Biochemist: The target is small ubiquitin-related modifier 2-A-like isoform X1 from Myzus persicae, or possibly one domain of it: MDVRVAPEPGSPITLTVMGPGEYCTQFRMKNTCQFKKLMIAYSNVTRLILESLRFQFEGDIINETDTPYSKNLSDGDMIKVFQPMD

The starting nanobody, numbered sequentially along its chain, is: DVQLVESGGGLVQPGGSLRLSCAASESISSLVFIAWYRQGPGEQRELVAVILSNGKTYYADSVKGRFTISRDNAKNMVYLLMSNLRPEDTAVYYCNRDVLAPWGQGTQVTVSS

The predicted pose of the binder on its target:
């Protein structure tokens, strides 16, 4: 039986971000901060067009207004970034 | 800052096996992931495998089913067990904690008869 202690709101979280170019990096943010910040930062670092990117956690699309807290992410969790088929 | 040093490379025949090691200068328990990359002659560096701090693993399609990444937090080591090696696996292999961080010297793997 596995019991997880949920982190407090506002806690720092570091996430693994894996992109379509097999670009793997980390991003640190407060767990109450909207993913929009991460999405913009990723777009800037990779020089990929933000609107061409989709962000996913465990099969679920992440919306820009979601937060690590609202999506129940933990330290080290991976966000996959992909470009939808054209 | 955590430094990572690759070792364990060598010359092997096709179909052979080799285990690469990634030694960390400090505790790896604070790293959210460690990844193996490889770069063949005249090629871009490509991702091979990732291990997350929670133990989940991810593999490039080209190595899935043949390579296994693992970690030993007590020894501050990450391993890449390579099986059924092919000539196209010939490359310098690097472990890394963030693609934006400085790269190590890597370890050469050569698969040739």
């Amino acid at each position: 039986m596995d019991v997880r202690v949920a982190p407090e709101p506002g806690s720092p979280i570091t996430l693994t971000v894996m992109g379509p170019g097999e670009y793997c990096t980390q991003f640190r943010m407060k767990n109450t901060c909207q993913f929009k910040k991460l999405m913009i930062a990723y777009s800037n670092v990779t020089r990929l067009i933000l609107e061409s990117l989709r962000f996913q956690f465990e099969g679920d699309i992440i919306n820009e207004t979601d937060t690590p807290y609202s999506k129940n992410l933990s330290d080290g969790d991976m966000i996959k970034v992909f470009q939808p088929m054209d | 800052d955590v430094q990572l040093v690759e070792s364990g490379g060598g010359l092997v025949q096709p179909g052979g096996s080799l285990r690469l090691s990634c030694a960390a200068s400090e505790s790896i328990s604070s790293l959210v992931f460690i990844a193996w990359y490889r770069q063949g002659p005249g090629e871009q560096r490509e991702l091979v495998a990732v291990i997350l701090s929670n133990g989940k693993t991810y593999y490039a399609d080209s190595v899935k089913g043949r390579f296994t990444i693992s970690r030993d937090n007590a020894k501050n080591m990450v391993y890449l067990l390579m099986s059924n090696l092919r000539p196209e696996d010939t490359a310098v292999y690097y472990c890394n904690r963030d693609v934006l961080a400085p790269w190590g010297q890597g370890t050469q793997v050569t698969v040739s008869s």

Structural biologist: Every structure here is computed, and every statement about binding comes from a predicted interface rather than a measurement.

Biochemist: The first step is L to F at position 31, in the binder's CDR1. What does L31 touch?

Structural biologist: That is unclear, because the starting design has no reliable placement on the target. With F31, predicted binding is stronger, and this becomes the baseline, the best design so far. F31 makes no consistent target contact, so any benefit is presumably indirect, perhaps through the loop's shape.

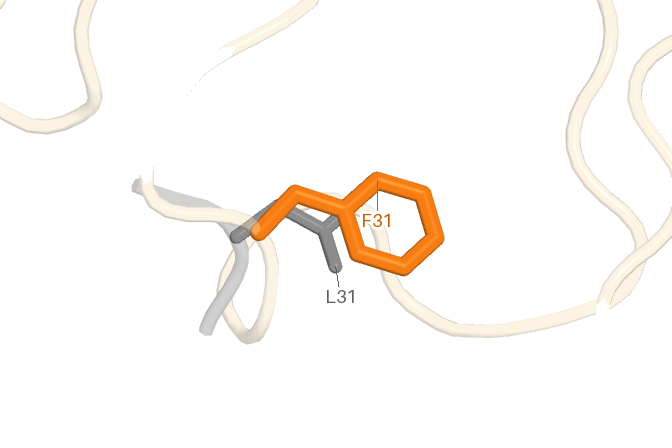
L to F at position 31, with no target residue near enough to draw; close-ups show the old side chain gray, the new one orange and target residues blue. In every panel, a dashed line is a polar contact in that particular model; the text goes by what most predictions agree on, which may be fewer bonds.

Biochemist: What about V to I at position 99, in CDR3?

Structural biologist: V99 rests against target Y23 and C24, and its backbone hydrogen-bonds to that of C24. Predicted binding is much weaker with isoleucine, and the binder loses its defined placement. Extra bulk on a branched, inflexible side chain may disturb that backbone pairing.

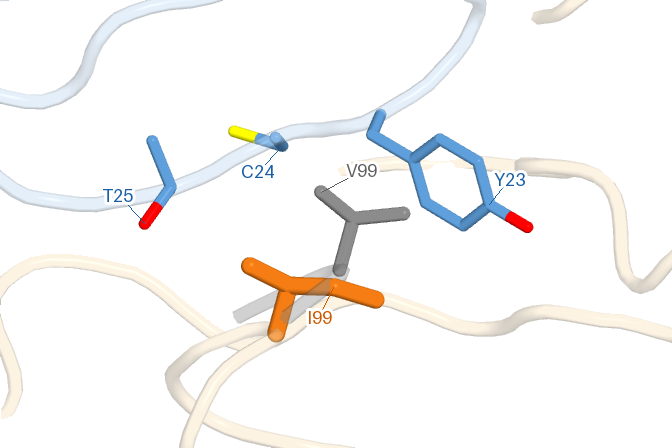
V to I at position 99, with target Y23, C24 and T25.

Biochemist: And L to Y at position 100, next door?

Structural biologist: L100 contacts V45 on a target helix. The tyrosine version scores above the baseline and replaces it. Y100 keeps V45 and also reaches T25, so the larger ring probably bridges the helix and the neighboring strand.

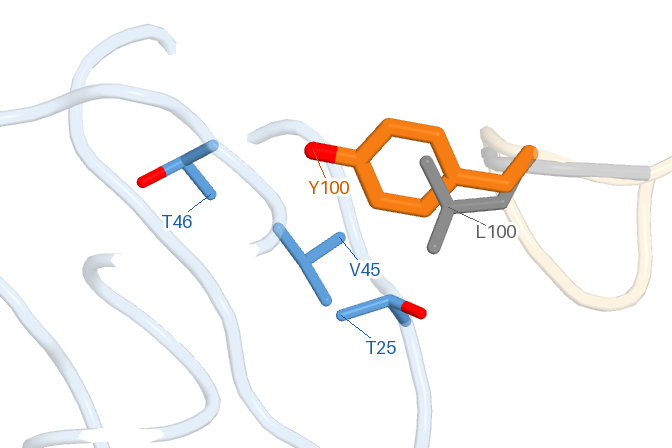
L to Y at position 100, with target T25, V45 and T46.

Biochemist: Back in CDR1, how does F to R at position 33 fare?

Structural biologist: F33 lies across target T16, C24 and T25. Predicted binding is sharply reduced, and no dependable complex emerges. A flexible, charged side chain likely cannot replace a flat ring on this uncharged patch.

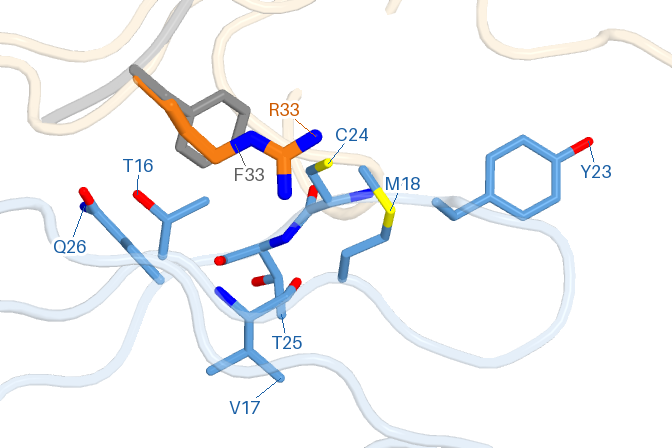
F to R at position 33, overlaid on the earlier pose, with target T16, M18 and Y23 through Q26.

Biochemist: In CDR2, what happens with S to H at position 53?

Structural biologist: S53 only grazes the target loop at D75 and G76. Predicted binding is weaker. Histidine also just brushes them, while binder N54 loses its hydrogen bond to target D77, apparently with nothing gained in return.

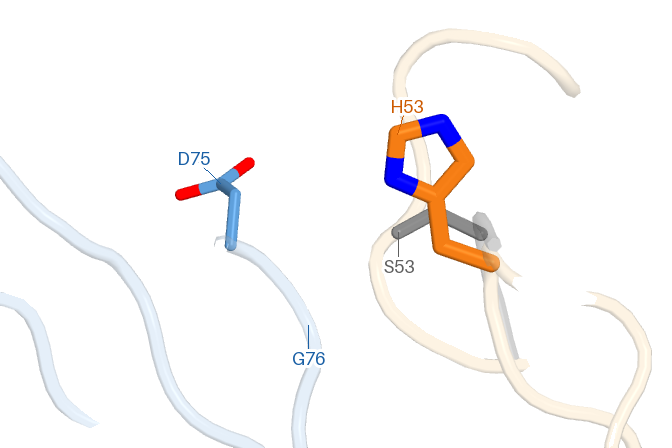
S to H at position 53, with target D75 and G76.

Biochemist: Take F to I at position 33, the ring lying on target T16, C24 and T25.

Structural biologist: That scores far below the baseline, with no trustworthy placement. Together with arginine, this suggests that hydrophobicity alone is insufficient and that the ring's breadth matters.

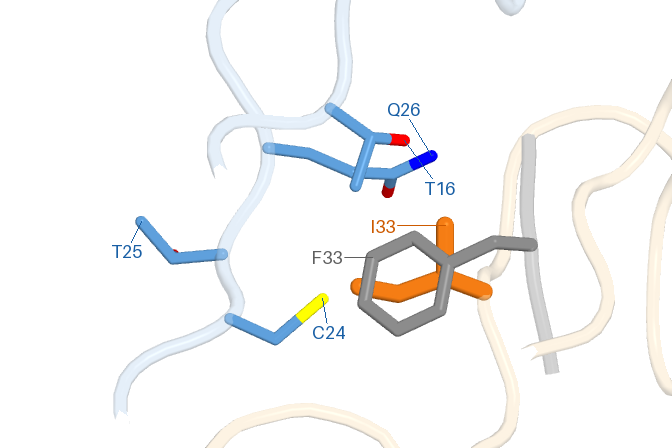
F to I at position 33, with target T16, C24, T25 and Q26.

Biochemist: What of D to E at position 98, in CDR3?

Structural biologist: D98 sits against target T25 and hydrogen-bonds both to it and to the backbone of Q26. Glutamate leaves predicted binding much weaker and the complex unresolved. The charge is the same, so the added methylene probably carries the carboxylate past its partners.

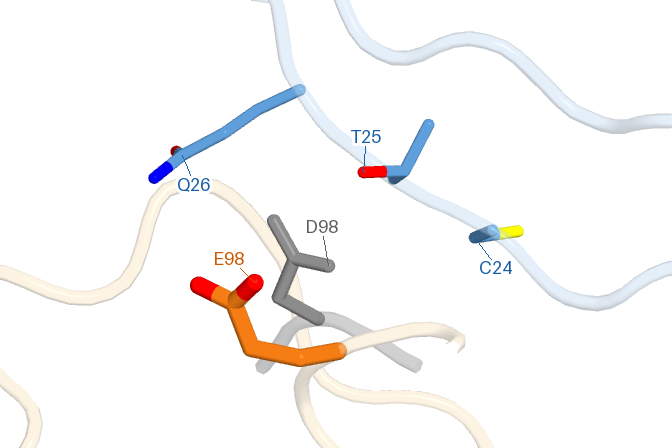
D to E at position 98, with target C24, T25 and Q26.

Biochemist: Beside it comes R to S at position 97.

Structural biologist: R97 makes only glancing contact with target Q26. Predicted binding is greatly reduced, and the binder has no clear position. So light a contact does not explain this; a large side chain may help support CDR3.

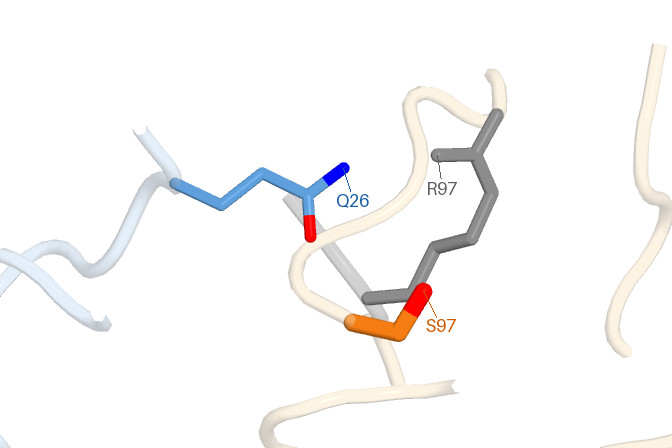
R to S at position 97, overlaid on the earlier pose, with target Q26.

Biochemist: How about Y to F at position 58, in CDR2?

Structural biologist: Y58 leans on target M18 and hydrogen-bonds to E22. The substitution scores below the baseline. F58 keeps the M18 contact but has no hydroxyl for E22, which is the likely cost.

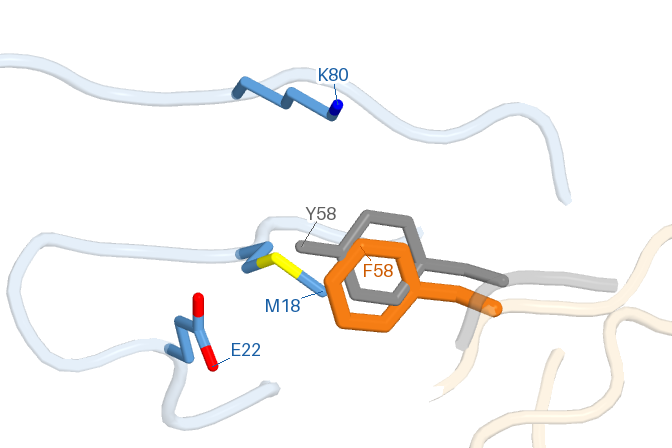
Y to F at position 58, with target M18, E22 and K80.

Biochemist: Now D to T at position 98, where aspartate hydrogen-bonds to target T25 and Q26.

Structural biologist: Predicted binding is far weaker, and the model settles on no convincing arrangement. Threonine is short but has no carboxylate, while glutamate has one at the wrong reach, so the site seems to need both aspartate's length and its chemistry.

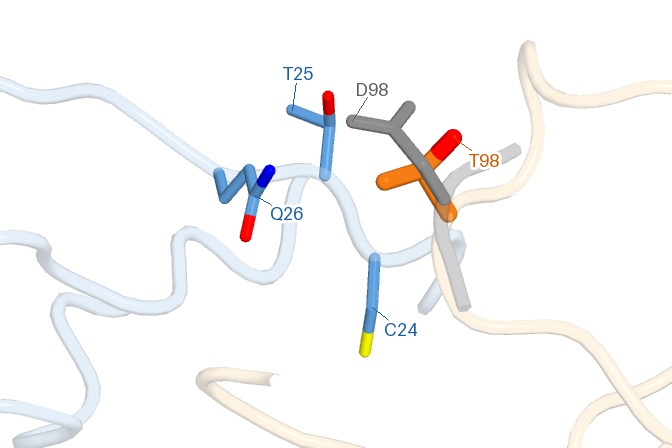
D to T at position 98, overlaid on the earlier pose, with target C24, T25 and Q26.

Biochemist: What does L to Y at position 52 do?

Structural biologist: L52, in CDR2, nestles against target T16 and M78. Tyrosine scores well below the baseline and leaves the placement uncertain. A long ring with a polar tip probably does not fit where leucine does.

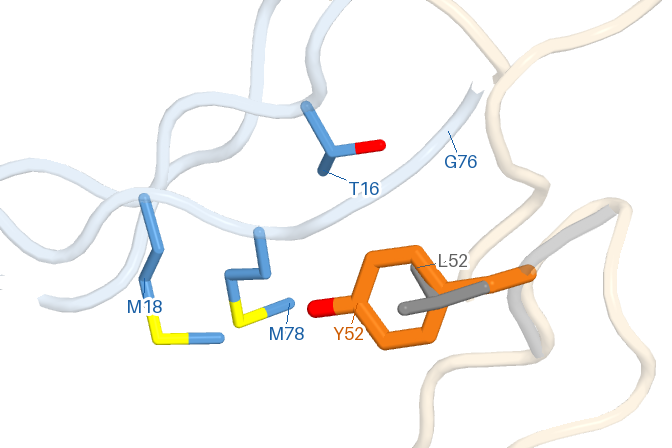
L to Y at position 52, overlaid on the earlier pose, with target T16, M18, G76 and M78.

Biochemist: And S to K at position 53, the serine that skims target D75 and G76?

Structural biologist: Predicted binding is improved, and K53 joins F31 and Y100 in the baseline. Lysine forms a salt bridge with D75. The bond from binder N54 to target D77 is lost, as with histidine, but here the charge pair appears to more than repay it.

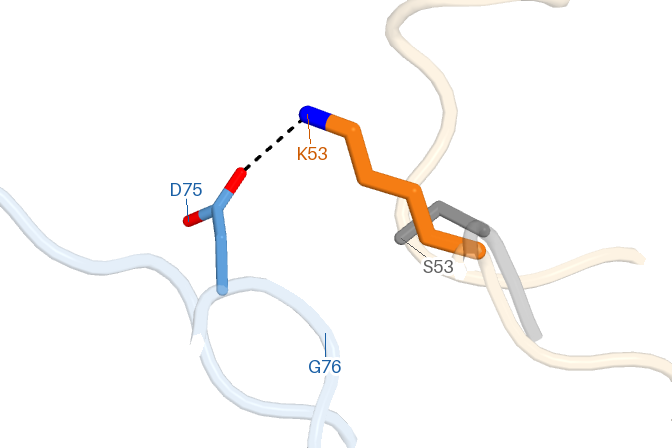
S to K at position 53, with target D75 and G76.

Biochemist: Consider V to Y at position 32, in CDR1.

Structural biologist: V32 tucks among target T14, Q26 and G76. Predicted binding is much reduced, with no credible docking. Surrounded by three parts of the target, this position likely lacks room for tyrosine.

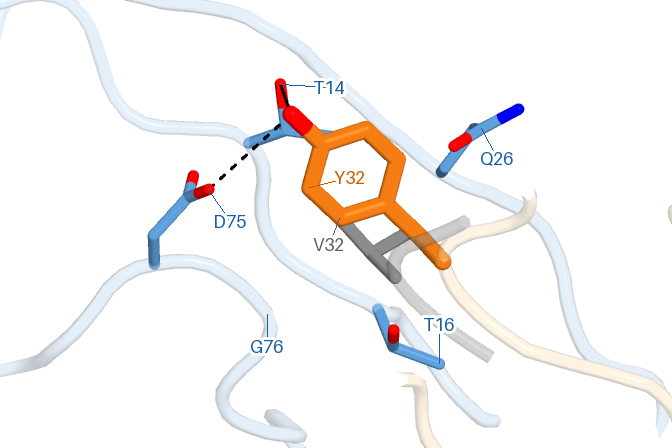
V to Y at position 32, with target T14, T16, Q26, D75 and G76.

Biochemist: In the same loop, what about S to T at position 30?

Structural biologist: S30 has no lasting contact with the target. Predicted binding is essentially unchanged, and the baseline keeps serine. T30 makes no lasting contact either, so its extra methyl probably has little to affect.

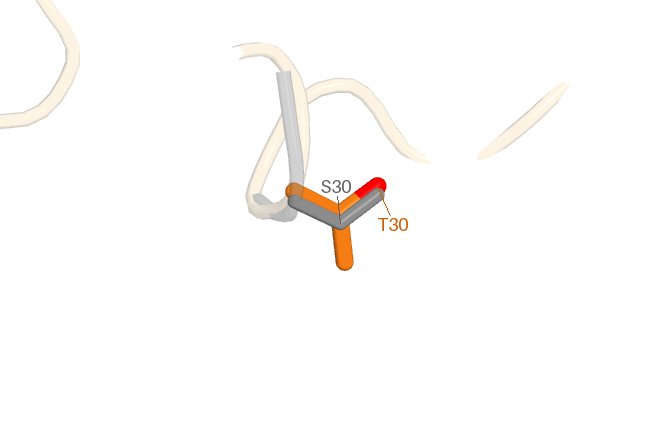
S to T at position 30, with no target residue near enough to draw.

Biochemist: How does K to Y at position 53 compare?

Structural biologist: K53 is paired with target D75. The tyrosine variant scores far below the baseline. It does lie against D75 and G76, but the salt bridge is gone. Across serine, histidine, lysine and tyrosine, positive charge appears to count for more than added surface.

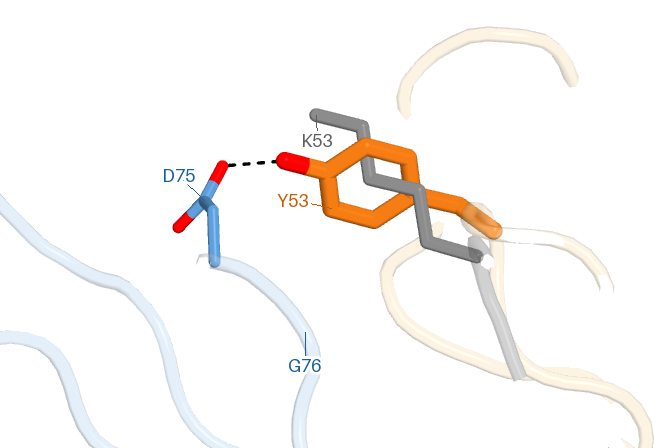
K to Y at position 53, with target D75 and G76.

Biochemist: Then V to R at position 99, where valine contacts target Y23 and C24?

Structural biologist: Predicted binding is weaker. R99 retains the Y23 contact and the backbone bond to C24, but no longer packs against C24. The cost is smaller than with isoleucine, so size alone is not the explanation; perhaps flexible arginine can bend away, while valine fits most snugly.

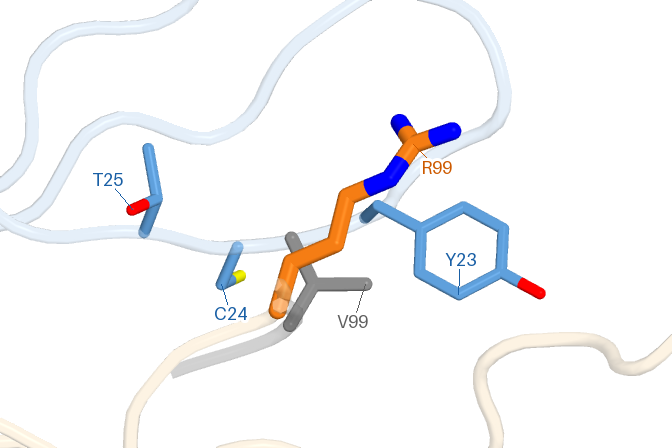
V to R at position 99, with target Y23, C24 and T25.

Biochemist: What comes of V to F at position 50, in CDR2?

Structural biologist: V50 lightly touches target M18, C24 and M78. With phenylalanine, predicted binding is far weaker and no placement is reliable. Those light contacts may mark a small gap that a ring overfills.

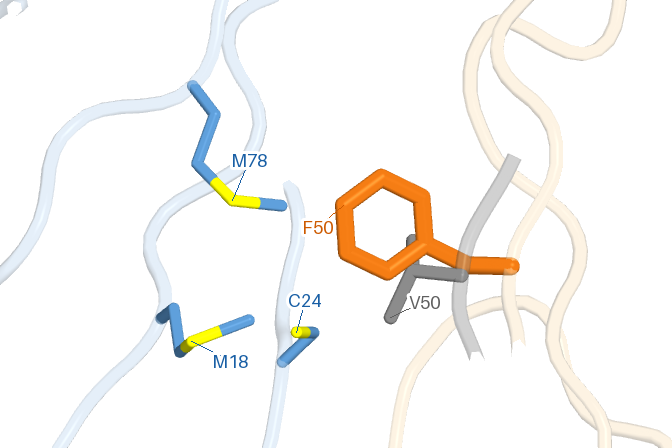
V to F at position 50, with target M18, C24 and M78.

Biochemist: And V to E at position 50, facing the same three residues?

Structural biologist: Predicted binding is greatly reduced, again without a defined complex. Burying a carboxylate among nonpolar, sulfur-containing side chains is probably costly. Both substitutions point toward something small and nonpolar here.

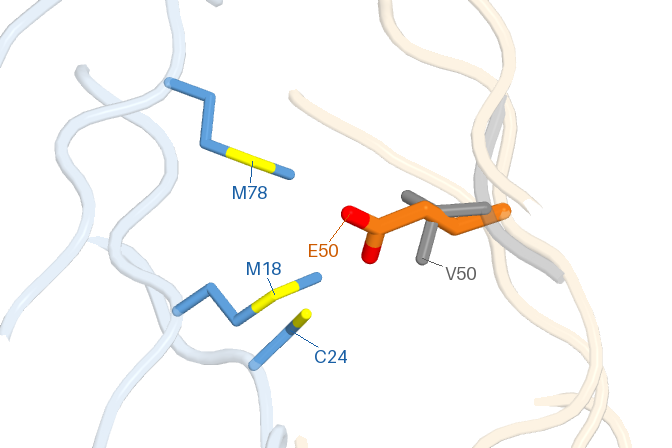
V to E at position 50, overlaid on the earlier pose, with target M18, C24 and M78.

Biochemist: What about R to Y at position 97?

Structural biologist: In this baseline, R97 has a backbone hydrogen bond to target Q26. Tyrosine scores about level with it, so arginine stays. Y97 merely brushes Q26. Given the serine result, bulk may matter more here than charge.

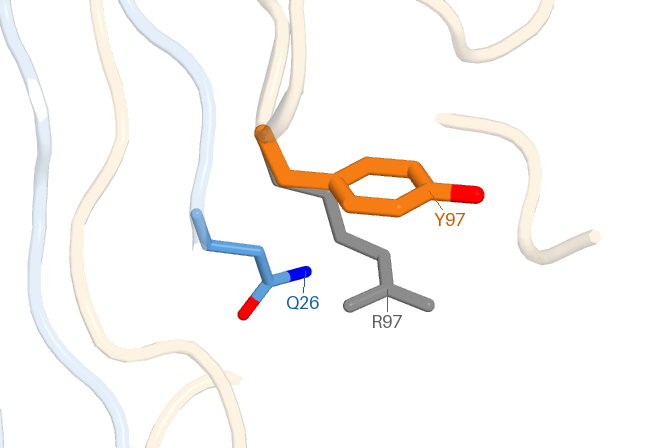
R to Y at position 97, with target Q26.

Biochemist: Which design comes out best overall?

Structural biologist: The one carrying L to F at position 31, L to Y at position 100 and S to K at position 53. Its predicted binding is much stronger than the starting design's, and its interface is modelled with confidence: DVQLVESGGGLVQPGGSLRLSCAASESISSFVFIAWYRQGPGEQRELVAVILKNGKTYYADSVKGRFTISRDNAKNMVYLLMSNLRPEDTAVYYCNRDVYAPWGQGTQVTVSS

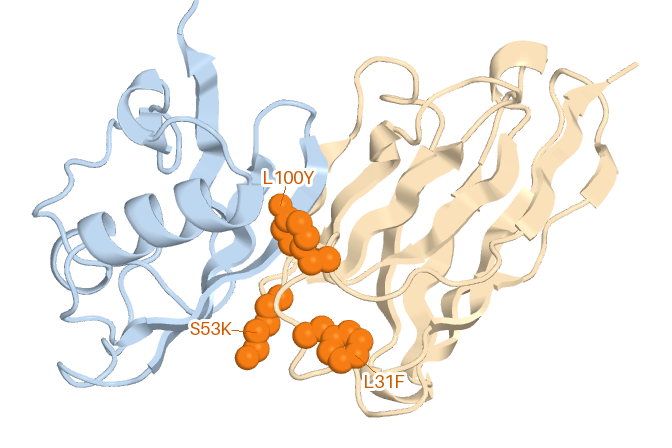
The final complex, with the target pale blue, the binder pale orange and side chains that differ from the start as orange spheres.

Biochemist: So what does this target want from a binder?

Structural biologist: The predictions favor a close fit along its strand from E22 to Q26. In CDR3, that means compact V99 pairing backbones with target C24, short, acidic D98 bonding to T25, aromatic Y100 spanning T25 and V45, and a large residue at 97. Binder framework residues Y37, R45 and L47 also meet this strand, though no step tests them.

Alongside, they favor the F33 ring over target T16, C24 and T25, with modest aliphatic side chains at binder positions 32, 50 and 52. At the edges, binder K53 pairs with target D75, and the untested K56 with target E58. The hydroxyl of binder Y58 seems worth keeping, as does F31 despite its lack of steady contact.

The predictions disfavor rings at 32, 50, 52 and 53, charge at 33, 50 and 99, and shrinking 97 to serine. Even conservative substitutions, such as isoleucine at 99 or glutamate at 98, are predicted to cost heavily in the center of this interface.